# Tuning a minibinder against an RNA 2',3'-cyclic phosphodiesterase

The target, an RNA 2',3'-cyclic phosphodiesterase from Nocardiaceae: MVQSVELLLDDAAEAEVRRQWRLLAEAGVHSPASDHRPHVTLGVARQIWPRIEQALGALEFRPVPARLGGLLVFGARNPILVRSVVPSEALLDLHQRVFSVLAPCPGVPANVRPDAWTPHVTLARRVKPQQIGEAVHAVATDRDFPATFVGIRRWDGDRRRDWPVADRDEAR

The starting 84-residue minibinder: GYDDANEVSIEKFEEELESFLERLEKAVDDGDEEELEDLYDEMDEFFEEVEEAAEDSNNPDLFEEILERADDALMFIEKWLYGV

In silico complex, binder last:
């Protein structure tokens, strides 16, 4: 069904995103289930071939300092509320390197191309349009807050499995 | 068991889900983003119908797998349209 490559947050930032998920759930807004993990999607494909898997595993990864920013709404009929990530030069460079590896795969959507990518962490999905104001109020912050991207994972949507392709330090 | 009516309902929901998945695959192959948005709306309504059926059932666990499959399809569309 779907294959993705995703950045993972440091423990403190992940805990803060999960806290925001709980605030949304308490407000009656659909948030990701507790067994899901906060992440930033770097790339998507219908299928990732074994040679491309190997190339992903060979990417050099170092932790990326980041800031989680303001709220964005994707879509109108069934809005998705997300926390933006400030698109630093280092983050955009990492994304471009991952996209270059994935690009030959079938079914890569336009929104993960370097010139079309909006980095974000999902906070709420299947939001009713009338709930947008309440959802924003529940999780808005006065300013950006810090995070660190500490690893890259593969997500296999067909098998509901993940595994690291890079971790917090270069793999041994 | 005692949930034979639930099993008939699940079979009908599974048939509807398979029909949605066929449309979804074609929409992806064609790059048809408008159809993907239409599918998302229809599958969101479908998901709610299955949830209501599960809540009304005396054995809601029977609906767990179809709800997971429907949610996976919704998340697939979300990743496709928005990269979420």
């Amino acid at each position: 069904m779907v294959q993705s490559v995703e950045l993972l947050l440091d423990d403190a930032a992940e805990a803060e995103v999960r806290r925001q998920w709980r605030l949304l759930a308490e407000a009656g807004v659909h948030s990701p289930a507790s067994d899901h993990r906060p992440h930033v999607t770097l790339g998507v494909a219908r299928q990732i071939w074994p040679r491309i898997e190997q190339a992903l595993g060979a990417l050099e990864f170092r932790p990326v300092p980041a800031r989680l920013g303001g709220l964005l709404v994707f879509g109108a009929r069934n809005p998705i509320l997300v926390r933006s990530v400030v698109p630093s030069e280092a983050l955009l460079d990492l994304h471009q390197r991952v996209f270059s590896v994935l690009a030959p795969c079938p079914g890569v959507p336009a929104n993960v191309r370097p010139d079309a990518w909006t980095p974000h962490v999902t906070l709420a999905r299947r939001v009713k349009p009338q709930q947008i104001g309440e959802a924003v109020h529940a999780v808005a912050t006065d300013r950006d807050f810090p995070a660190t991207f500490v690893g890259i994972r593969r997500w296999d949507g067909d098998r509901r499995r993940d595994w690291p392709v890079a971790d917090r330090d270069e793999a041994r | 068991g005692y949930d034979d009516a639930n099993e008939v309902s699940i079979e009908k929901f599974e048939e509807e889900l398979e029909s949605f998945l066929e449309r979804l695959e074609k929409a992806v192959d064609d790059g048809d983003e408008e159809e993907l948005e239409d599918l998302y709306d229809e599958m969101d309504e479908f998901f709610e119908e299955v949830e209501e059926a599960a809540e009304d059932s005396n054995n809601p666990d029977l609906f767990e797998e179809i709800l997971e499959r429907a949610d996976d399809a919704l998340m697939f569309i979300e990743k496709w349209l928005y990269g979420v």

The target's site combines arginines (R46, R77, R125, R126, R160), an exposed N-terminus and a nonpolar patch around F74 and I80. The binder met it with three helices and a short tail. All structures and binding effects here were predicted by a model, and none is an experimental finding.

## Helices 2 and 3 along the arginines

Trial 1 combined Y40F, L74I and L81E. In helix 2, Y40 lay against target N78. In helix 3, L74 grazed target R125 and R126, and L81 made a backbone hydrogen bond to target N111. The variant was inferior by the score. F40 and E81 kept those contacts and I74 settled against target R126, so the contacts offer little explanation.

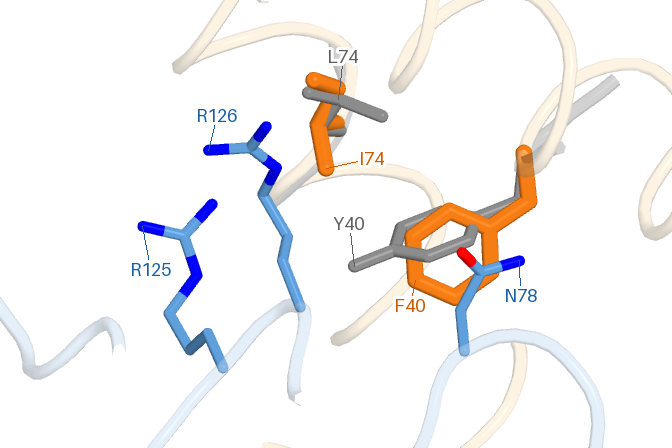
Y40F and L74I near target N78, R125 and R126, with old side chains gray, new ones orange and target residues blue. In every panel, a dashed line is a polar contact in that particular model; only those that persist from model to model count as bonds in the text.

Trial 2 made a single swap, E37D, shortening a helix 2 glutamate that formed a salt bridge with target R77. This was predicted to boost binding, and it became the current lead. D37 only brushed target R77 and N78, while binder Y40 gained a hydrogen bond to the target's R126 backbone. The bridge was apparently dispensable, perhaps because binder D38 and D41 also paired with that arginine.

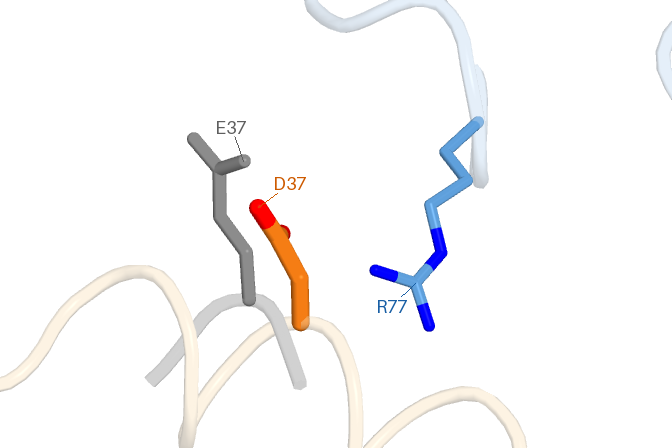
E37D beside target R77.

Trial 3 paired Y40N with E78Y. Y40 touched target N78 and the R126 backbone, while E78, in helix 3, rested on target I80 and formed a salt bridge with R125. By the score, the pair was far inferior. N40 lost the backbone bond, and Y78 lay against target I80, R125 and R126 with no charge to offer. Either loss could have been costly.

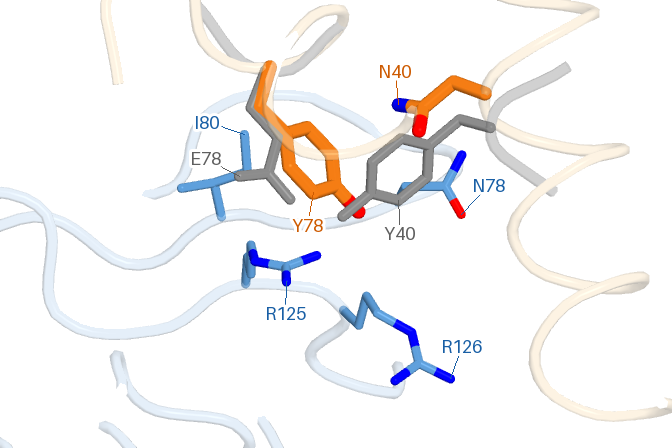
E78Y and Y40N among target N78, I80, R125 and R126.

## The end of helix 3 and the tail

In trial 4, Y82L and V84W changed the binder's tip. Y82 covered target F74, G75 and I80, and the terminal V84 touched target F74, I80 and H120. Predicted binding diminished. Of those partners, each new residue kept only I80, suggesting that fit to this patch matters more than hydrophobicity alone.

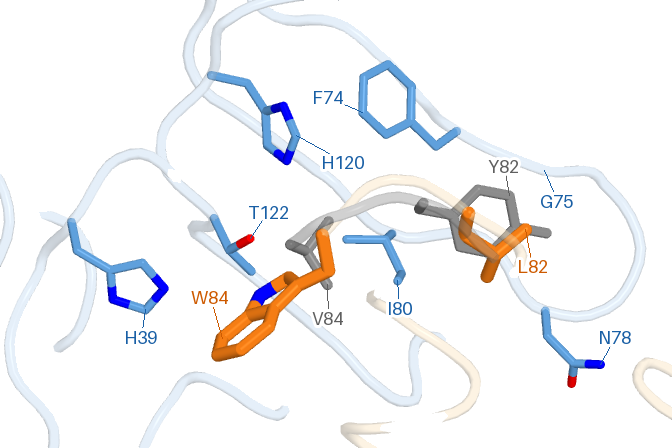
V84W and Y82L near target F74, G75, I80 and H120.

Trial 5 tested E78D alone, at the glutamate spanning target I80 and R125. It proved inferior to the current lead by the score. D78 kept the salt bridge and touched target I80, but no longer lay along R125. Since the charge was unchanged, glutamate's extra methylene probably supplies useful reach and packing.

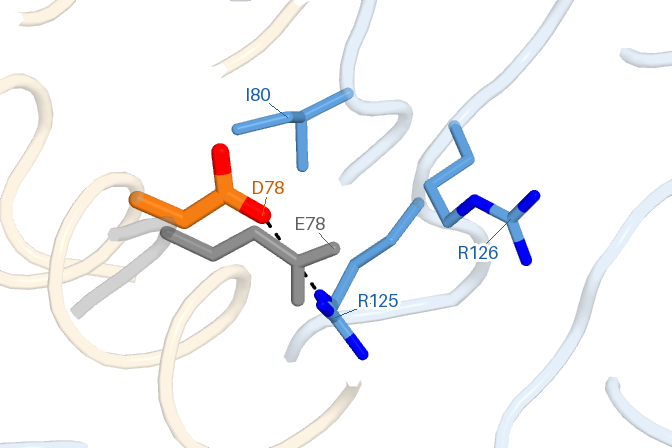
E78D with target I80, R125 and R126.

Trial 6 brought W80Y and Y82N. W80 leaned on target R46, G107 and P109 and bonded through its backbone to N111, while Y82 covered the target's F74 patch. Together the swaps were predicted to diminish binding. Y80 retained only target P109 and N111, and N82 lost target G75. The smaller side chains plausibly buried less surface.

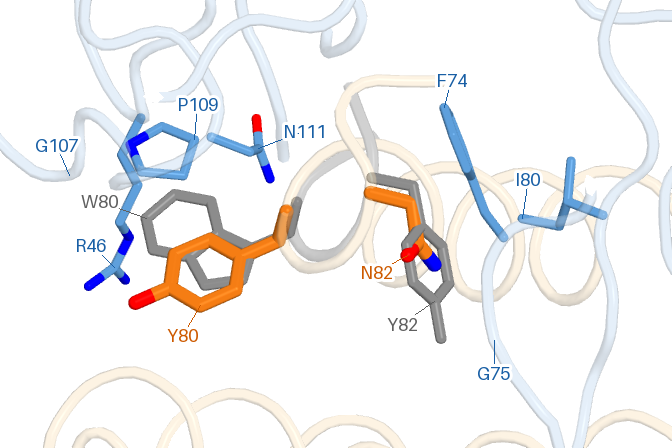
Y82N and W80Y near target R46, F74, G75, I80, G107 and P109.

Trial 7 joined D37S to K79M. D37 skimmed target R77 and N78, and K79, in helix 3, touched target V2 and formed a salt bridge with E6. The score rated this variant inferior. S37 had no lasting partner, while M79 nestled against target V2, S4 and V44. That packing may not have repaid the lost charge pair, though D37S could share the blame.

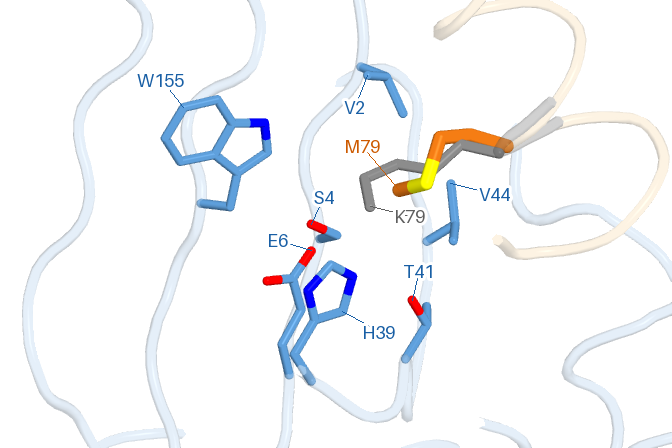
K79M among target V2, S4, E6 and V44.

Trial 8 combined Y82L, at the ring over target F74, G75 and I80, with G83Y, at a tail glycine whose backbone bonded to target H120. The model predicted diminished binding. Y83 kept that bond and reached target F74 and N111, but L82 again held only target I80. A ring one position along apparently could not replace Y82, or the tail needed glycine's flexibility.

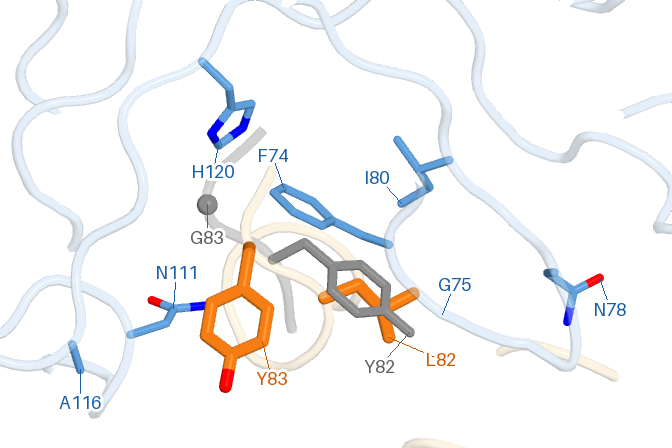
Y82L and G83Y near target F74, G75, I80, N111 and H120.

## Around the target's N-terminus and neighboring loops

Trial 9 made D41V and F76S. In helix 2, D41 had a salt bridge to target R77 and a hydrogen bond to N78. In helix 3, F76 sat against target M1 and V2. The result was superior by the score, and both swaps entered the current lead. V41 rested against target R77, S76 still touched M1, and binder D44 picked up a hydrogen bond to target N78. Valine may suit arginine's aliphatic stem, or serine may have eased crowding, but the two were not tested apart.

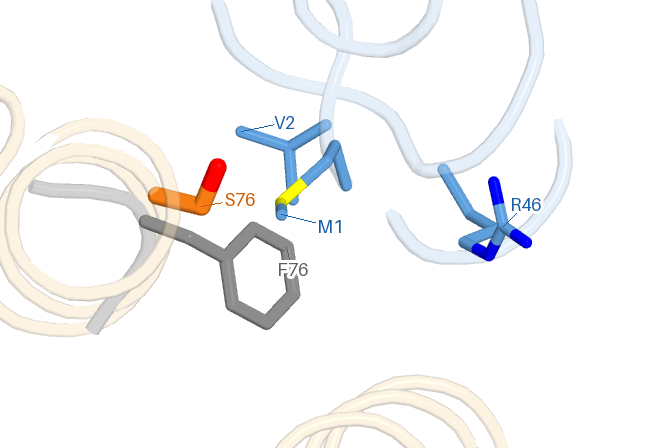
F76S beside target M1, V2 and R46.

Trial 10 introduced D72S, Y82A and G83R. D72, in helix 3, paired with target R160, Y82 covered target F74, G75 and I80, and G83's backbone bonded to target T41 and H120. The trio was predicted to diminish binding. S72 traded its salt bridge for a bond to the target's G157 backbone, A82 left the patch, and R83 touched target F74 but lost both backbone bonds. Disruption at the tip seems the likeliest cause.

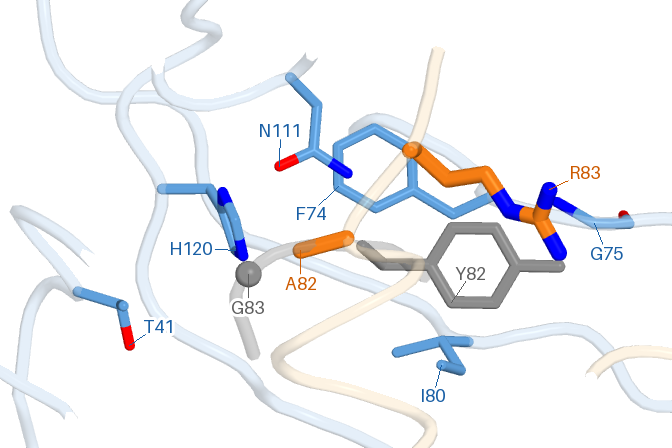
Y82A and G83R near target T41, F74, G75, I80 and H120.

Trial 11 was A73S, at a helix 3 alanine touching target M1. The score was essentially unchanged, and the current lead stayed. S73 made only glancing contact with that methionine, suggesting that the alanine's packing contributed little.

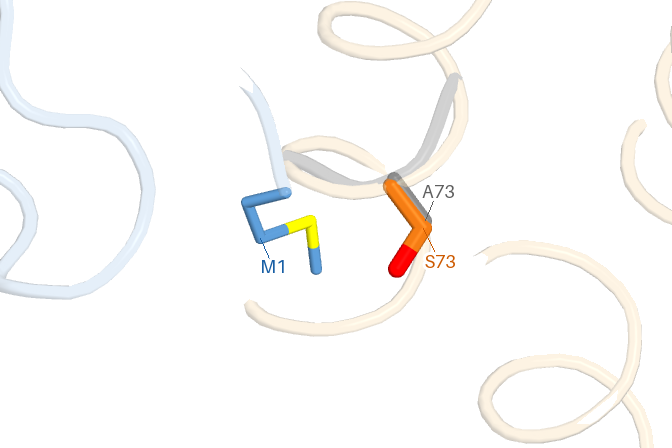
A73S beside target M1.

Trial 12 grouped D44E, L74V and K79L. D44 engaged target N78 and R126, L74 grazed target R125 and R126, and K79 touched target V2 and W155 while pairing with E6. This design came out inferior by the score. E44 kept its bridge to target R126 but lost the N78 bond, V74 stayed peripheral, and L79 met target V2, S4 and V44. As in trial 7, giving up the lysine's charge may have contributed.

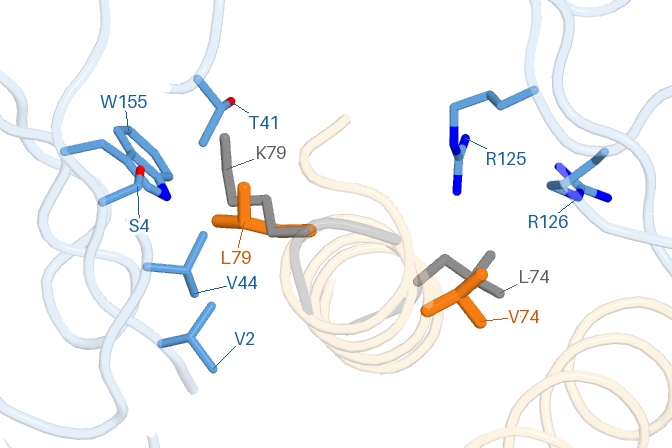
K79L and L74V near target V2, S4, V44, R125 and R126.

## Helices 1 and 2 at the rim

Trial 13 tried D38T, replacing a helix 2 aspartate that formed a salt bridge with target R77. Predicted binding held about level, and the swap was not kept. T38 had no persistent target contact, while binder E48 gained a bridge to target R126. Charge pairing with target R77 again looked optional.

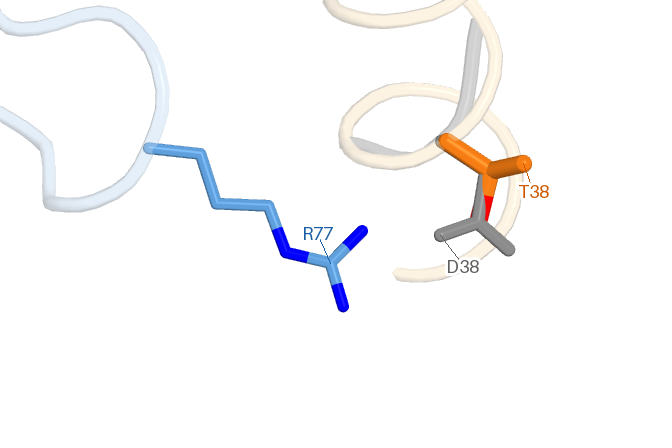
D38T beside target R77.

In trial 14, L24E put a charge in helix 1, where leucine just reached target M1. The variant was neither superior nor inferior by the score, so the current lead remained. E24 stayed at the fringe of that methionine, probably too far out to matter much.

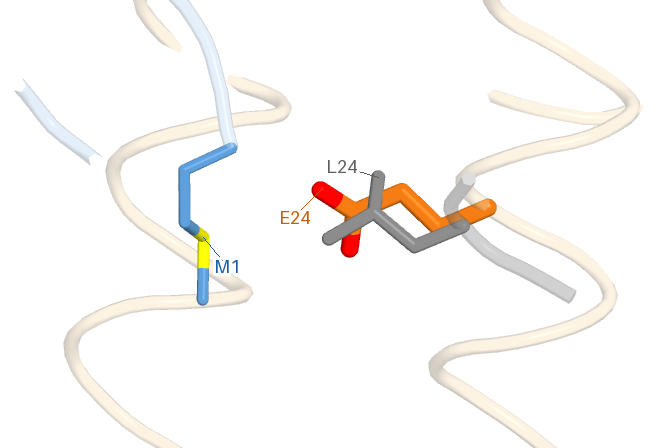
L24E near target M1.

Trial 15 combined V28L, Y40H and D72N. V28, in helix 1, touched target V2 and R46. Y40 lay against target N78 and R126, bonding to the latter's backbone, and D72 paired with target R160. The set was predicted to boost binding, and all three swaps joined the current lead. L28 additionally reached target M1, H40 left target R126 and made a backbone bond to N78, and N72 gave up the salt bridge but bonded to the target's G157 backbone. Binder L24 and E25 also engaged target M1. A snugger fit around the target's N-terminus may have helped, though no single swap can be credited.

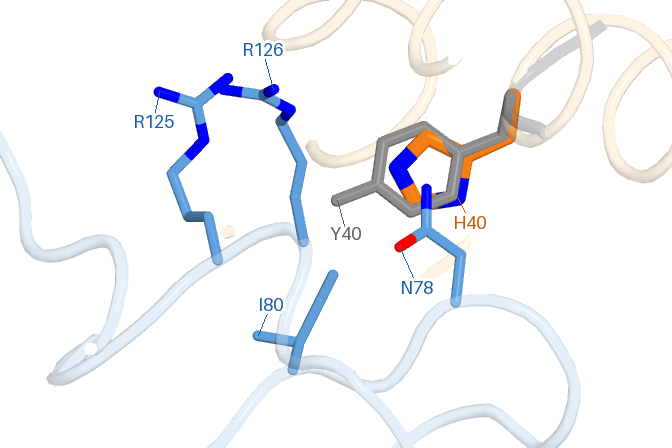
Y40H among target N78, I80, R125 and R126.

## The middle of helix 3

Trial 16 paired E65M with S76W. E65 formed a salt bridge with target R160, and S76 touched target M1 and V2. There was no appreciable change in predicted binding, and neither swap was carried forward. M65 lost touch with the target, whereas W76 kept serine's partners and bonded to the target's G157 backbone. Gains and losses may have cancelled. Bulk at 76 seemed tolerable here, which weakens the crowding explanation for trial 9.

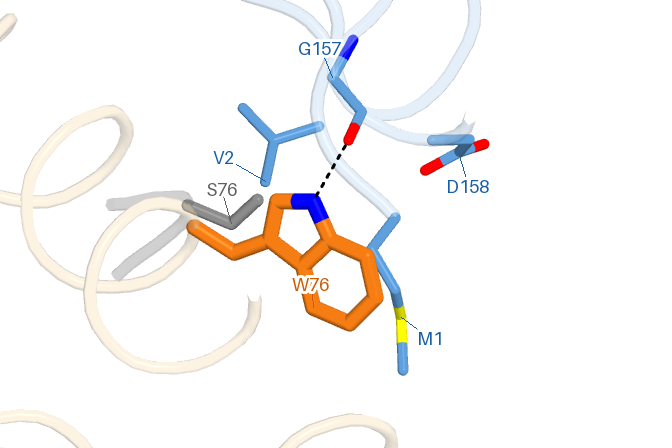
S76W near target M1, V2, G157 and D158.

Trial 17 made L24F and S76K, where L24 touched target M1 and S76 touched target M1 and V2. The score judged the pair inferior. F24 extended to target V2, and K76 left M1 while forming a salt bridge with target D158. Binder L28 lost target V2, so the new contacts may have come at the expense of a better existing fit.

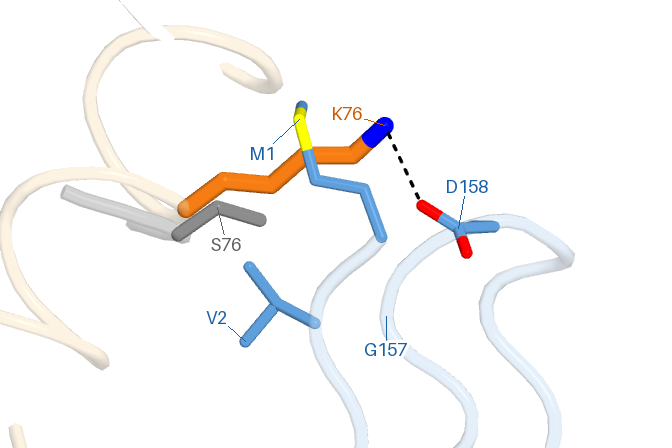
S76K near target M1, V2, G157 and D158.

Trial 18 combined E68Q, at a salt bridge to target R160, with L74W, at the leucine skimming target R125 and R126. These swaps were predicted to diminish binding. Q68 scarcely reached target R160, and W74 pressed against R126, while binder M75 shifted from target H36 and R125 to W155. Either the lost charge or the bulky ring could be responsible.

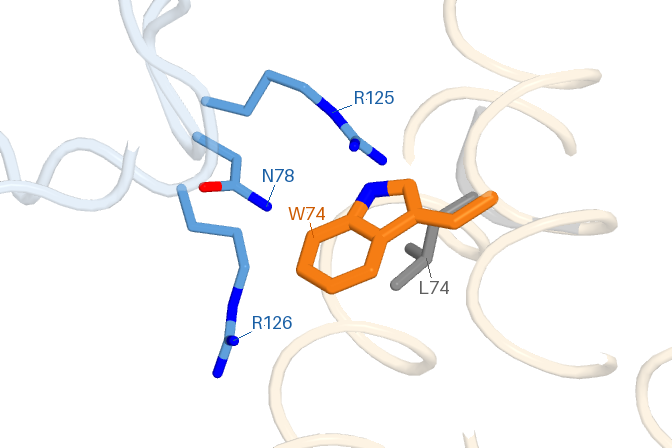
L74W near target N78, R125 and R126.

## What this target wants

The best design overall came from trial 15 and carried V28L, E37D, Y40H, D41V, D72N and F76S. It was far superior to the start by the score, with a confidently predicted interface.

Its sequence: GYDDANEVSIEKFEEELESFLERLEKALDDGDEEELDDLHVEMDEFFEEVEEAAEDSNNPDLFEEILERADNALMSIEKWLYGV

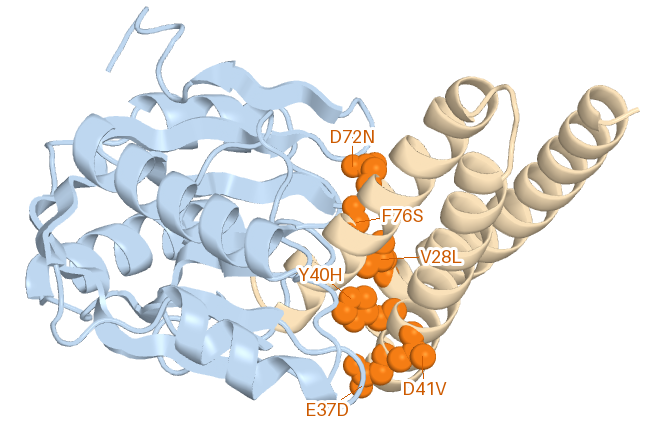
The final complex, with the target pale blue, the binder pale orange and side chains that differ from the start as orange spheres.

The predictions favor an interface carried by the end of helix 3 and the tail. The clearest preference is for glutamate at binder position 78, long enough to lie along target R125 while pairing with it. They also favor K79 facing target E6, W80 against target P109, Y82 over target F74 and I80, and a small G83 and V84 whose backbones bond to the target, although these were only changed in combinations.

Elsewhere, the favored design places L28 against the target's N-terminus, H40 and D44 at target N78, V41 against target R77 and N72 at the target's G157 backbone. Acidic side chains meet target R46, R126 and R160, but not every arginine contact needs a charge: salt bridges to target R77 looked expendable. Binder positions 24, 38 and 73 each tolerated a polar swap.

The predictions argue against shortening or neutralizing E78, making K79 nonpolar, shrinking the rings at 80 and 82, or enlarging the tail. Extra contacts alone were a poor guide to predicted binding.